Designing a minibinder against a bacterial CREG-like beta-barrel protein

The target is a bacterial protein containing a CREG-like beta-barrel domain, and the sequence used here may be just one domain of it.

Target sequence: MKVDYSEVRRLLRLGAPGALGTHSASVEGYPFVSNVPYVLDGCCRPLFLLSGLAEHTRNLLADPRASLLVLEGEGGRLDQGRVTLLGRVLPATLDEAAQARYLRYQPQAADYLALGDFRFFRMEPARARFIGGFGRMGWVDACPPPAQLDSRTEARLLDALGTLAPAGVSVLGLDFEGLDVRICGVSRRLGPLPSAQDAEGLFALAADCLRRAAAQPPDSGVMAA

The starting design is a minibinder of 63 residues: DTDISNMSILELIDYARGFNDPNYVFLSEIVYDAMDNGAPDDEIKDMLRKFVEVLREKRRARQ

In silico complex, binder last:
Amino acid sequence: MKVDYSEVRRLLRLGAPGALGTHSASVEGYPFVSNVPYVLDGCCRPLFLLSGLAEHTRNLLADPRASLLVLEGEGGRLDQGRVTLLGRVLPATLDEAAQARYLRYQPQAADYLALGDFRFFRMEPARARFIGGFGRMGWVDACPPPAQLDSRTEARLLDALGTLAPAGVSVLGLDFEGLDVRICGVSRRLGPLPSAQDAEGLFALAADCLRRAAAQPPDSGVMAA
Amino acid sequence: DTDISNMSILELIDYARGFNDPNYVFLSEIVYDAMDNGAPDDEIKDMLRKFVEVLREKRRARQ
Repeated sequence: MKVDYSEVRRLLRLGAPGALGTHSASVEGYPFVSNVPYVLDGCCRPLFLLSGLAEHTRNLLADPRASLLVLEGEGGRLDQGRVTLLGRVLPATLDEAAQARYLRYQPQAADYLALGDFRFFRMEPARARFIGGFGRMGWVDACPPPAQLDSRTEARLLDALGTLAPAGVSVLGLDFEGLDVRICGVSRRLGPLPSAQDAEGLFALAADCLRRAAAQPPDSGVMAA
Repeated sequence: DTDISNMSILELIDYARGFNDPNYVFLSEIVYDAMDNGAPDDEIKDMLRKFVEVLREKRRARQ
């Protein structure tokens, strides 16, 4: 059975941090692996906010070829899904809307941005090795998502969706496949969303999805009393 | 506000610790890694001074 890049996107959306493999500039011929948080941009490309003082940053500036391993769950179990994403990780300039998007997912990064030695980097994916368990595995060439929502339009829709969200629920991101929220401090992805033709239709579907999720009790591990 | 412009790296780390900010551990680890890798002292101090200014701004915002 052929693995589709949508399975890669699903795993990438489950979590940060990932294991970033870079070419060591200081120990020639060796890979270097570091644990890094990431946020996906609107095209599902990993964004990293990296210090210029960090070893992996110096490595990337010397050779941008990198790998990112993302594990489903806590890791260390061979029966869990995982993906290795291969691509070039290069400095990126984010406009105000794109930066605001990053900060919605990682609010603590506001302090890092103020330090001046942190810069955004983006992985442009080329290929992925996906392992889903039970024989679903393969190499997949990267492809863009079927539809894209620019960050400014996303922000407008999220502002409107936020007015509908109950206390303890904040909206983080929206795309044509789903809606990311934080419920009582726990991040969740709602969806899949039905197909929409435009931003107005997408908003209506996301608002319905948000309303349905808000009517259900939180996960027992967080809100048990 | 204390004048931090002439503090050493270790003095800056110690001063920043006193703010009890949750980002302290993460940023101090970057500093120690950079020292071990031979990053120029001036670059490390510049980052630490900016971190202190962030901490001071957060303190003022709470008042």

The site on the target spans helices, strands and loops. It offers hydrophobic and aromatic side chains, including P37, L53, Y112, L115 and F118, along with the acidic E55, D111 and D117 and the basic R58. All structures and effects on binding here are computed predictions, not measurements.

Each variant is made from the working design, meaning the best one so far, and is compared with it. Edits are always in the binder, and residues on the other side are marked as the target's.

1. The first variant is A34→I + F51→L. In the starting design, A34 on helix 2 grazes target L53, and F51 on helix 3 rests against target L115. This variant is predicted to lose much of its affinity. It has no reliable bound structure, so any reason is a guess: branched isoleucine may crowd the interface, or leucine may cover target L115 less well than a ring does.

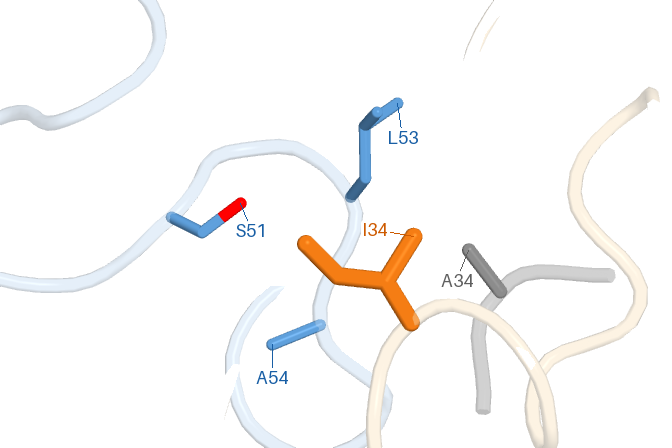
A34→I near target S51, L53 and A54, with the old side chain gray, the new one orange and target residues blue. In every panel, a dashed line is a polar contact in that particular model; only those that persist from model to model count as bonds in the text.

2. Next comes F26→S + I30→K + N37→T, all on helix 2. F26 lies against target Y112 and F118, I30 meets target S51 and F118, and N37 hydrogen-bonds to target E55. With these edits, the binder is expected to bind far less tightly. Its placement is uncertain, but trading two hydrophobic side chains for polar ones plausibly removes the cover over target F118.

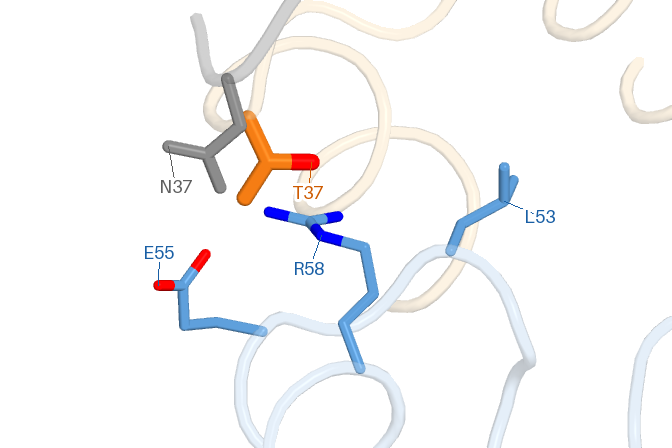
N37→T laid onto the earlier design's pose, near target L53, E55 and R58.

3. Consider D21→P + L27→F + K58→Y. Loop residue D21 sits near the like-charged target D111, with which K58 on helix 3 forms a salt bridge. L27 on helix 2 touches target Y112, L115 and F118. Carrying these edits, the binder is predicted to attach much less firmly. No dependable pose emerges. A bulky ring at 27, a stiffened loop or the missing positive charge could each contribute.

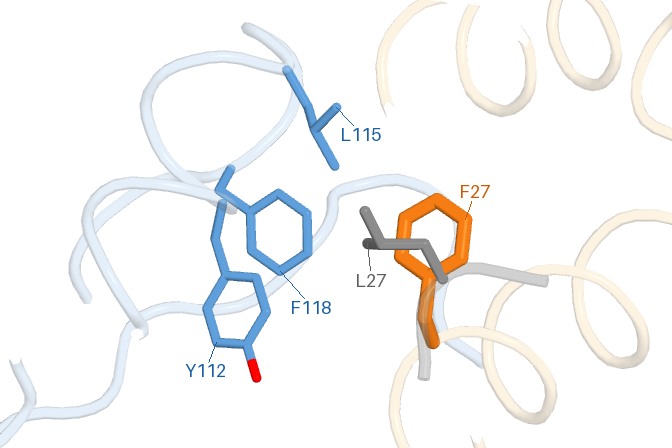
L27→F beside target Y112, L115 and F118.

4. In N23→S + D33→E, both edits lie on helix 2. N23 hydrogen-bonds to target D111 and Y112, while D33 only brushes target E55. The pair improves predicted binding and becomes the working design. S23 keeps a hydrogen bond to target D111 and settles against it, and E33 bonds to the backbone of target E55. These gains may outweigh the closeness of two acids and some lost packing at binder F26 and L27.

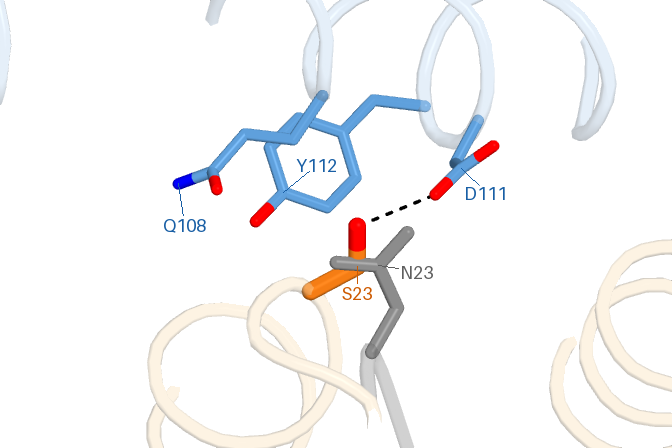
N23→S with target Q108, D111 and Y112.

5. Let's talk about L27→I + E33→D + E43→Y. L27 contacts target L115 and F118, E33 holds the backbone of target E55, and E43 on helix 3 hardly reaches target L53. The combination is predicted to hurt binding. Yet I27 adds target Y112, D33 keeps the backbone bond, and Y43 leans on target L53. Although S23 loses its packing against target D111, the contacts do not really explain the decline.

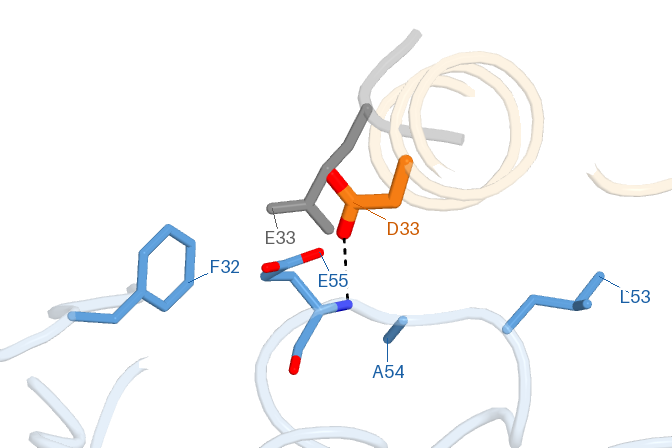
E33→D with target F32, L53, A54 and E55.

6. Now take P22→H + E33→V + E43→I. P22 on helix 2 skims target Q108, E43 skims target L53, and E33 bonds to the backbone of target E55. The variant suffers a large loss of predicted affinity. It cannot be placed with confidence. Valine has no side-chain group for hydrogen bonding, which is one possible cause among these edits.

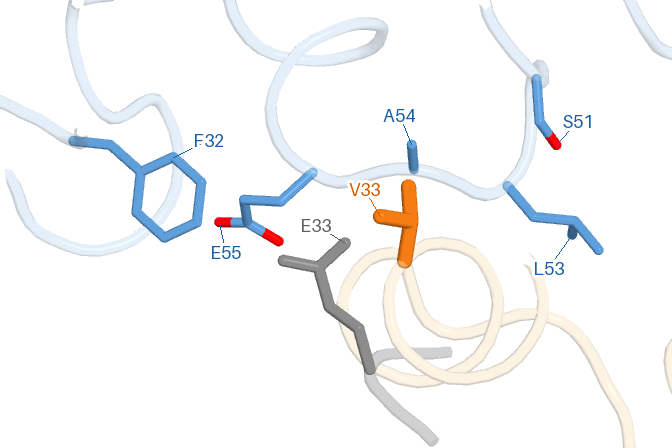
E33→V laid onto the earlier design's pose, near target L53, A54 and E55.

7. The next variant is L27→I + V31→A + M47→W. L27 touches target L115 and F118, V31 on helix 2 has no lasting target contact, and M47 on helix 3 touches target L115. With these edits, the binder is expected to bind more tightly, and all are carried forward. W47 spreads across target L53, L115, D117 and F118 and hydrogen-bonds to that aspartate, while I27 adds target Y112. A broad indole with an NH donor seems well suited to a hydrophobic patch edged by an acid, though its contribution is not isolated.

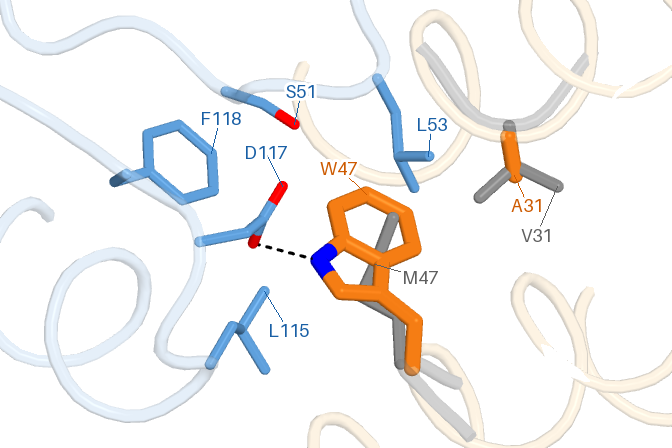
M47→W and V31→A with target L53, L115, D117 and F118.

8. In F26→Y + A34→G + E43→Y, the old F26 lies against target P37, Y112 and F118, while A34 and E43 both graze target L53. Carrying these edits, the binder is predicted to attach more firmly, so this becomes the working design. Y43 now rests on target L53, G34 still only grazes it, and Y26 retains just target Y112. Covering the leucine may help, but Y43 also appears in variant 5, so it does not guarantee a gain.

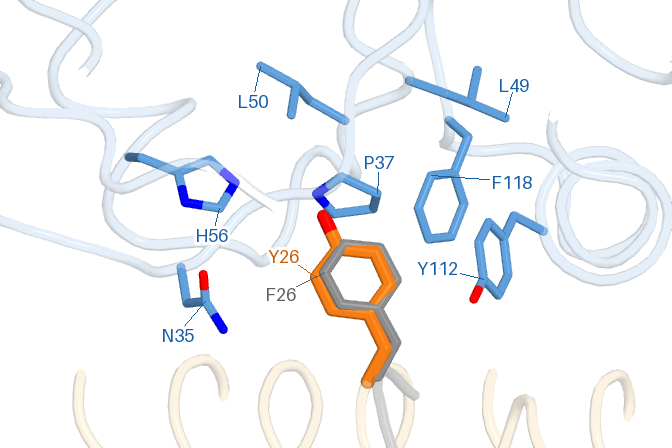
F26→Y amid target residues including P37, H56, Y112 and F118.

9. Next is A39→M + V54→N. Loop residue A39 lightly touches target L53, and V54 on helix 3 sits against target D111. The pair greatly weakens predicted binding. M39 gains contact with target L53, but N54 only skims target D111, A114 and L115, and S23 no longer nestles against target D111. A polar amide may be a poor substitute for valine's compact hydrocarbon, although the loop edit could also be responsible.

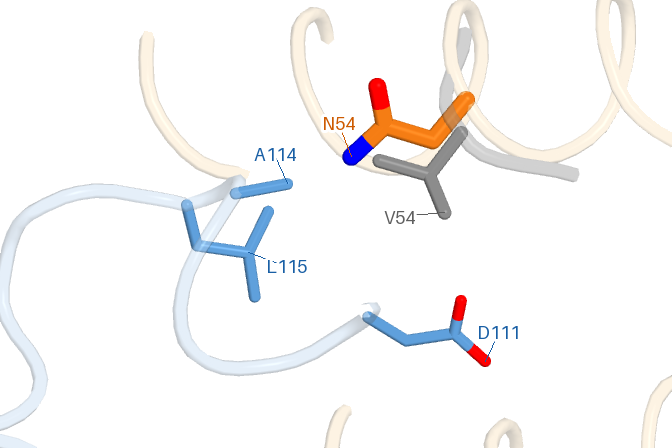
V54→N near target D111, A114 and L115.

10. Let's talk about I27→F + E33→Y. I27 fits against target Y112, L115 and F118, and E33 bonds to the backbone of target E55. These edits are predicted to hurt binding badly. F27 keeps the same partners, while Y33 lies on target F32, A54 and E55 without the hydrogen bond. Elsewhere, S23 lets go of target D111 and F51 of target L115, suggesting that the larger rings prop the surfaces apart.

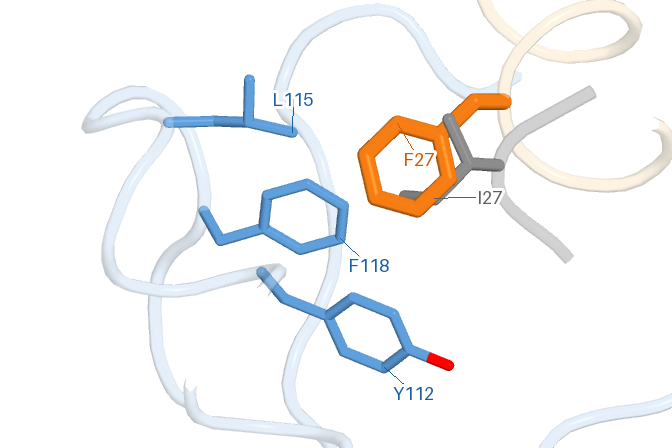
I27→F against target Y112, L115 and F118.

11. Y43→R + W47→F + V54→I changes helix 3 alone. Y43 touches target L53, V54 touches target D111, and W47 covers the patch around target L115 while hydrogen-bonding to target D117. The variant is predicted to lose affinity. R43 forms a salt bridge with target D117, and I54 adds target A114 and L115. F47 keeps the packing but cannot donate the hydrogen bond, and S23 switches its bond from target D111 to Y112. The new contacts apparently do not repay those lost.

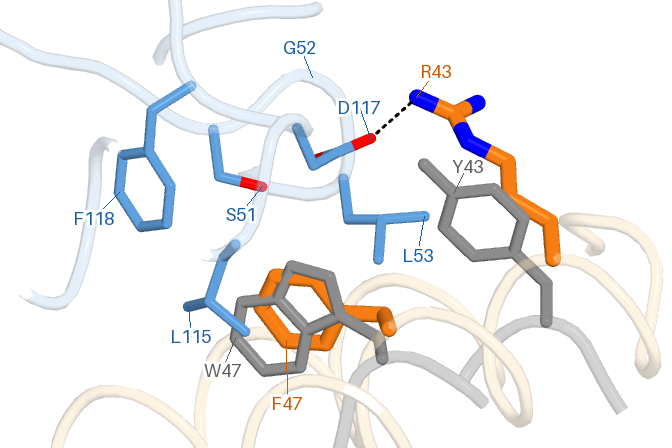
W47→F and Y43→R with target L53, L115, D117 and F118.

12. In Y26→F + E33→R, the old Y26 rests on target Y112 and E33 bonds to the backbone of target E55. With this pair, the binder is expected to bind far less tightly. There is no trustworthy structure to inspect. Since earlier working designs accommodate F26, suspicion falls on arginine, whose positive charge looks attractive beside target E55 but which may be unable to replace an acid as the backbone's partner.

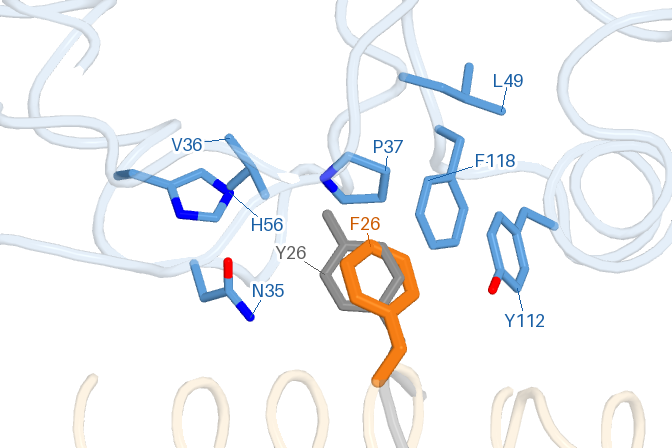
Y26→F amid target residues including P37, H56, Y112 and F118.

13. Now consider E33→D + K58→G. E33 holds the backbone of target E55, and K58 makes its salt bridge to target D111. Carrying both edits, the binder is predicted to attach with about equal firmness, and the working design stays as it is. D33 keeps the bond and adds packing against target A54 and E55, whereas G58 makes no stable contact and S23 shifts from target D111 to Y112. Either the salt bridge matters little or gains elsewhere offset its loss.

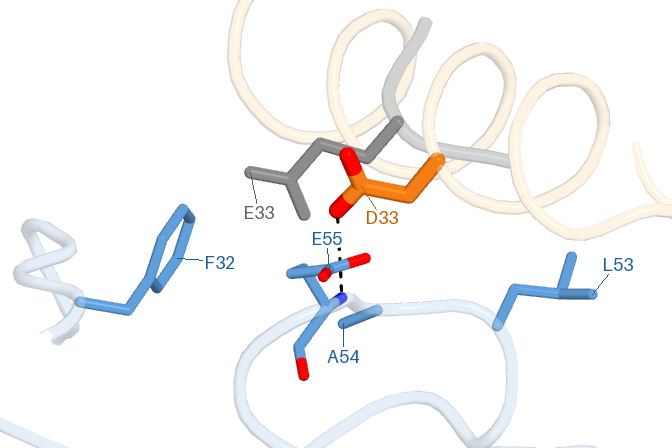
E33→D near target F32, L53, A54 and E55.

14. S23→I + N37→K replaces two polar residues on helix 2. S23 hydrogen-bonds to target D111, and N37 to target E55 and R58. The pair sharply weakens predicted binding. I23 touches target Q108, D111 and Y112 without a hydrogen bond, and K37 bonds to the backbone of target L53 instead of the former partners. Losing polar anchors at both ends of the helix is the likely cost.

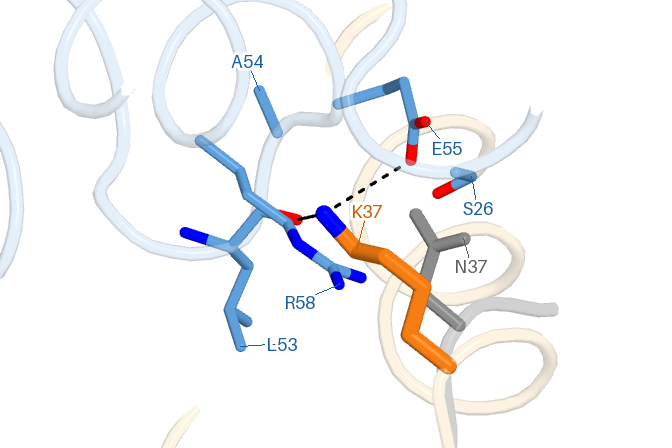
N37→K with target S26, L53, A54, E55 and R58.

15. Let's talk about P22→Q + N37→K. P22 brushes target Q108, and N37 links target E55 and R58. This pair is predicted to hurt binding. Q22 remains a marginal contact, while K37 forms a salt bridge with target E55 and lies against target R58. Asparagine can both donate and accept hydrogen bonds, which may suit these oppositely charged neighbours better than lysine does.

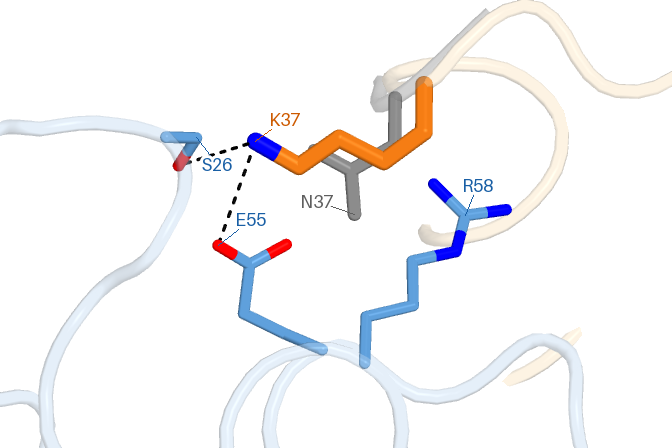
N37→K beside target S26, E55 and R58.

16. In E33→D + I44→M, the old E33 bonds to the backbone of target E55, and I44 on helix 3 scarcely reaches target L53. The variant gains predicted affinity and becomes the working design. D33 keeps the bond and sits against target A54 and E55, while M44 rests on target L53. Because D33 also occurs in a losing and a neutral variant, methionine's longer, flexible reach is a tempting explanation, but neither edit is tested alone.

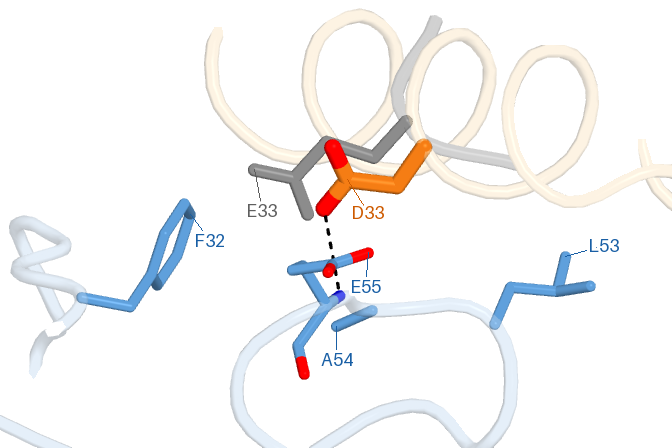
E33→D beside target F32, L53, A54 and E55.

17. Next comes Y26→G + N37→M + M44→Y. Y26 covers target P37 and Y112, N37 bonds to target E55 and touches target R58, and M44 meets target L53. With these edits, the binder is expected to bind much less tightly. Its bound arrangement is unresolved. Removing an aromatic ring, losing an amide and adding bulk at 44 could each disturb the interface or the binder's own fold.

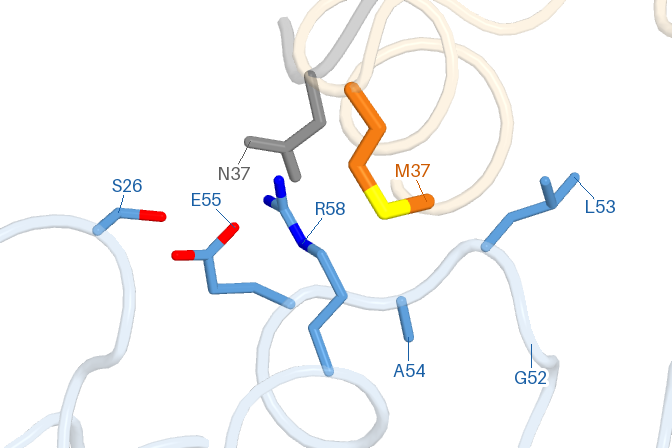
N37→M laid onto the earlier design's pose, near target L53, E55 and R58.

18. Take I30→L + G34→L. I30 contacts target S51, L53, A54 and F118, and G34, one helical turn away, grazes target L53. Carrying these edits, the binder is predicted to attach far less firmly. L34 now presses on target L53, but binder L30 and M44 lose that residue, and D33 loses its packing against target A54 and E55. A large side chain at 34 probably displaces its neighbours, a reading that also fits variant 1.

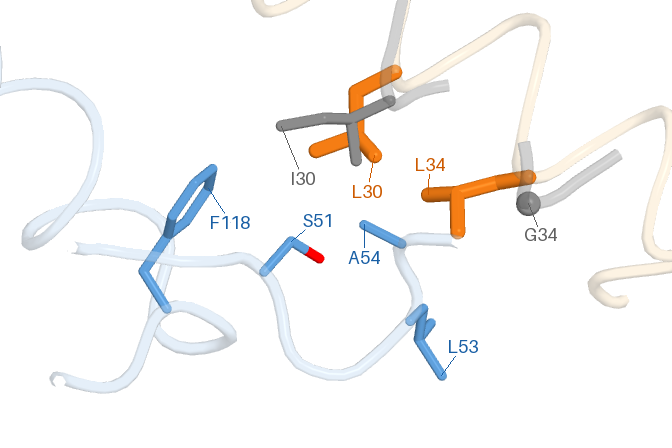
I30→L and G34→L with target S51, L53, A54 and F118.

The best design overall is variant 16, which has a confidently modelled interface and is predicted to bind far better than the start. It carries N23→S + F26→Y + L27→I + V31→A + A34→G + E43→Y + I44→M + M47→W, with position 33 back at aspartate.

Final sequence: DTDISNMSILELIDYARGFNDPSYVYISEIAYDGMDNGAPDDYMKDWLRKFVEVLREKRRARQ

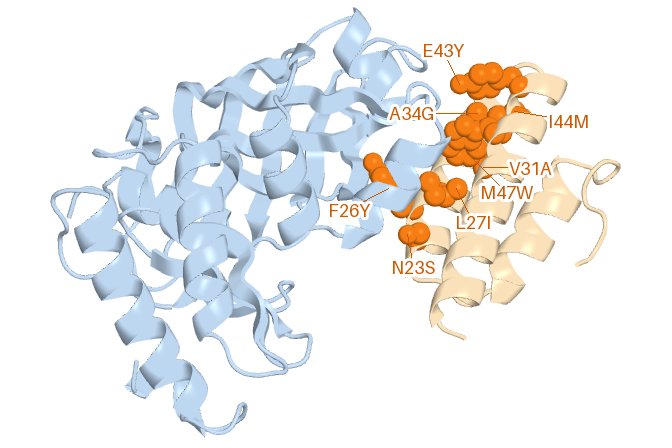
The whole final complex, with the target pale blue, the binder pale orange and side chains that differ from the start as orange spheres.

What does this target want from a binder? Since the edits come in groups, preferences at single positions are inferences. The predictions favor a hydrophobic centre built from helices 2 and 3. An aromatic ring at binder position 26 meets target P37 and Y112, isoleucines at 27 and 30 flank target F118, and tryptophan at 47 spans target L53 and L115 while bonding to target D117. Binder Y43 and M44 add cover over target L53, and binder K50 and F51 over target L115.

Around that centre, the predictions favor compact hydrogen-bonding groups: serine at 23 for target D111, aspartate or the longer glutamate at 33 for the backbone of target E55, and asparagine at 37 for target E55 and R58. Binder V54 and K58 also meet target D111, although the salt bridge appears dispensable in at least one setting.

The predictions favor keeping position 34 as small as glycine or alanine, and avoiding phenylalanine at 27, non-acidic residues at 33, lysine at 37 and the loss of the ring at 26. An added salt bridge or a larger side chain is no assurance of better predicted binding when it disturbs the hydrogen bonds and close packing already in place.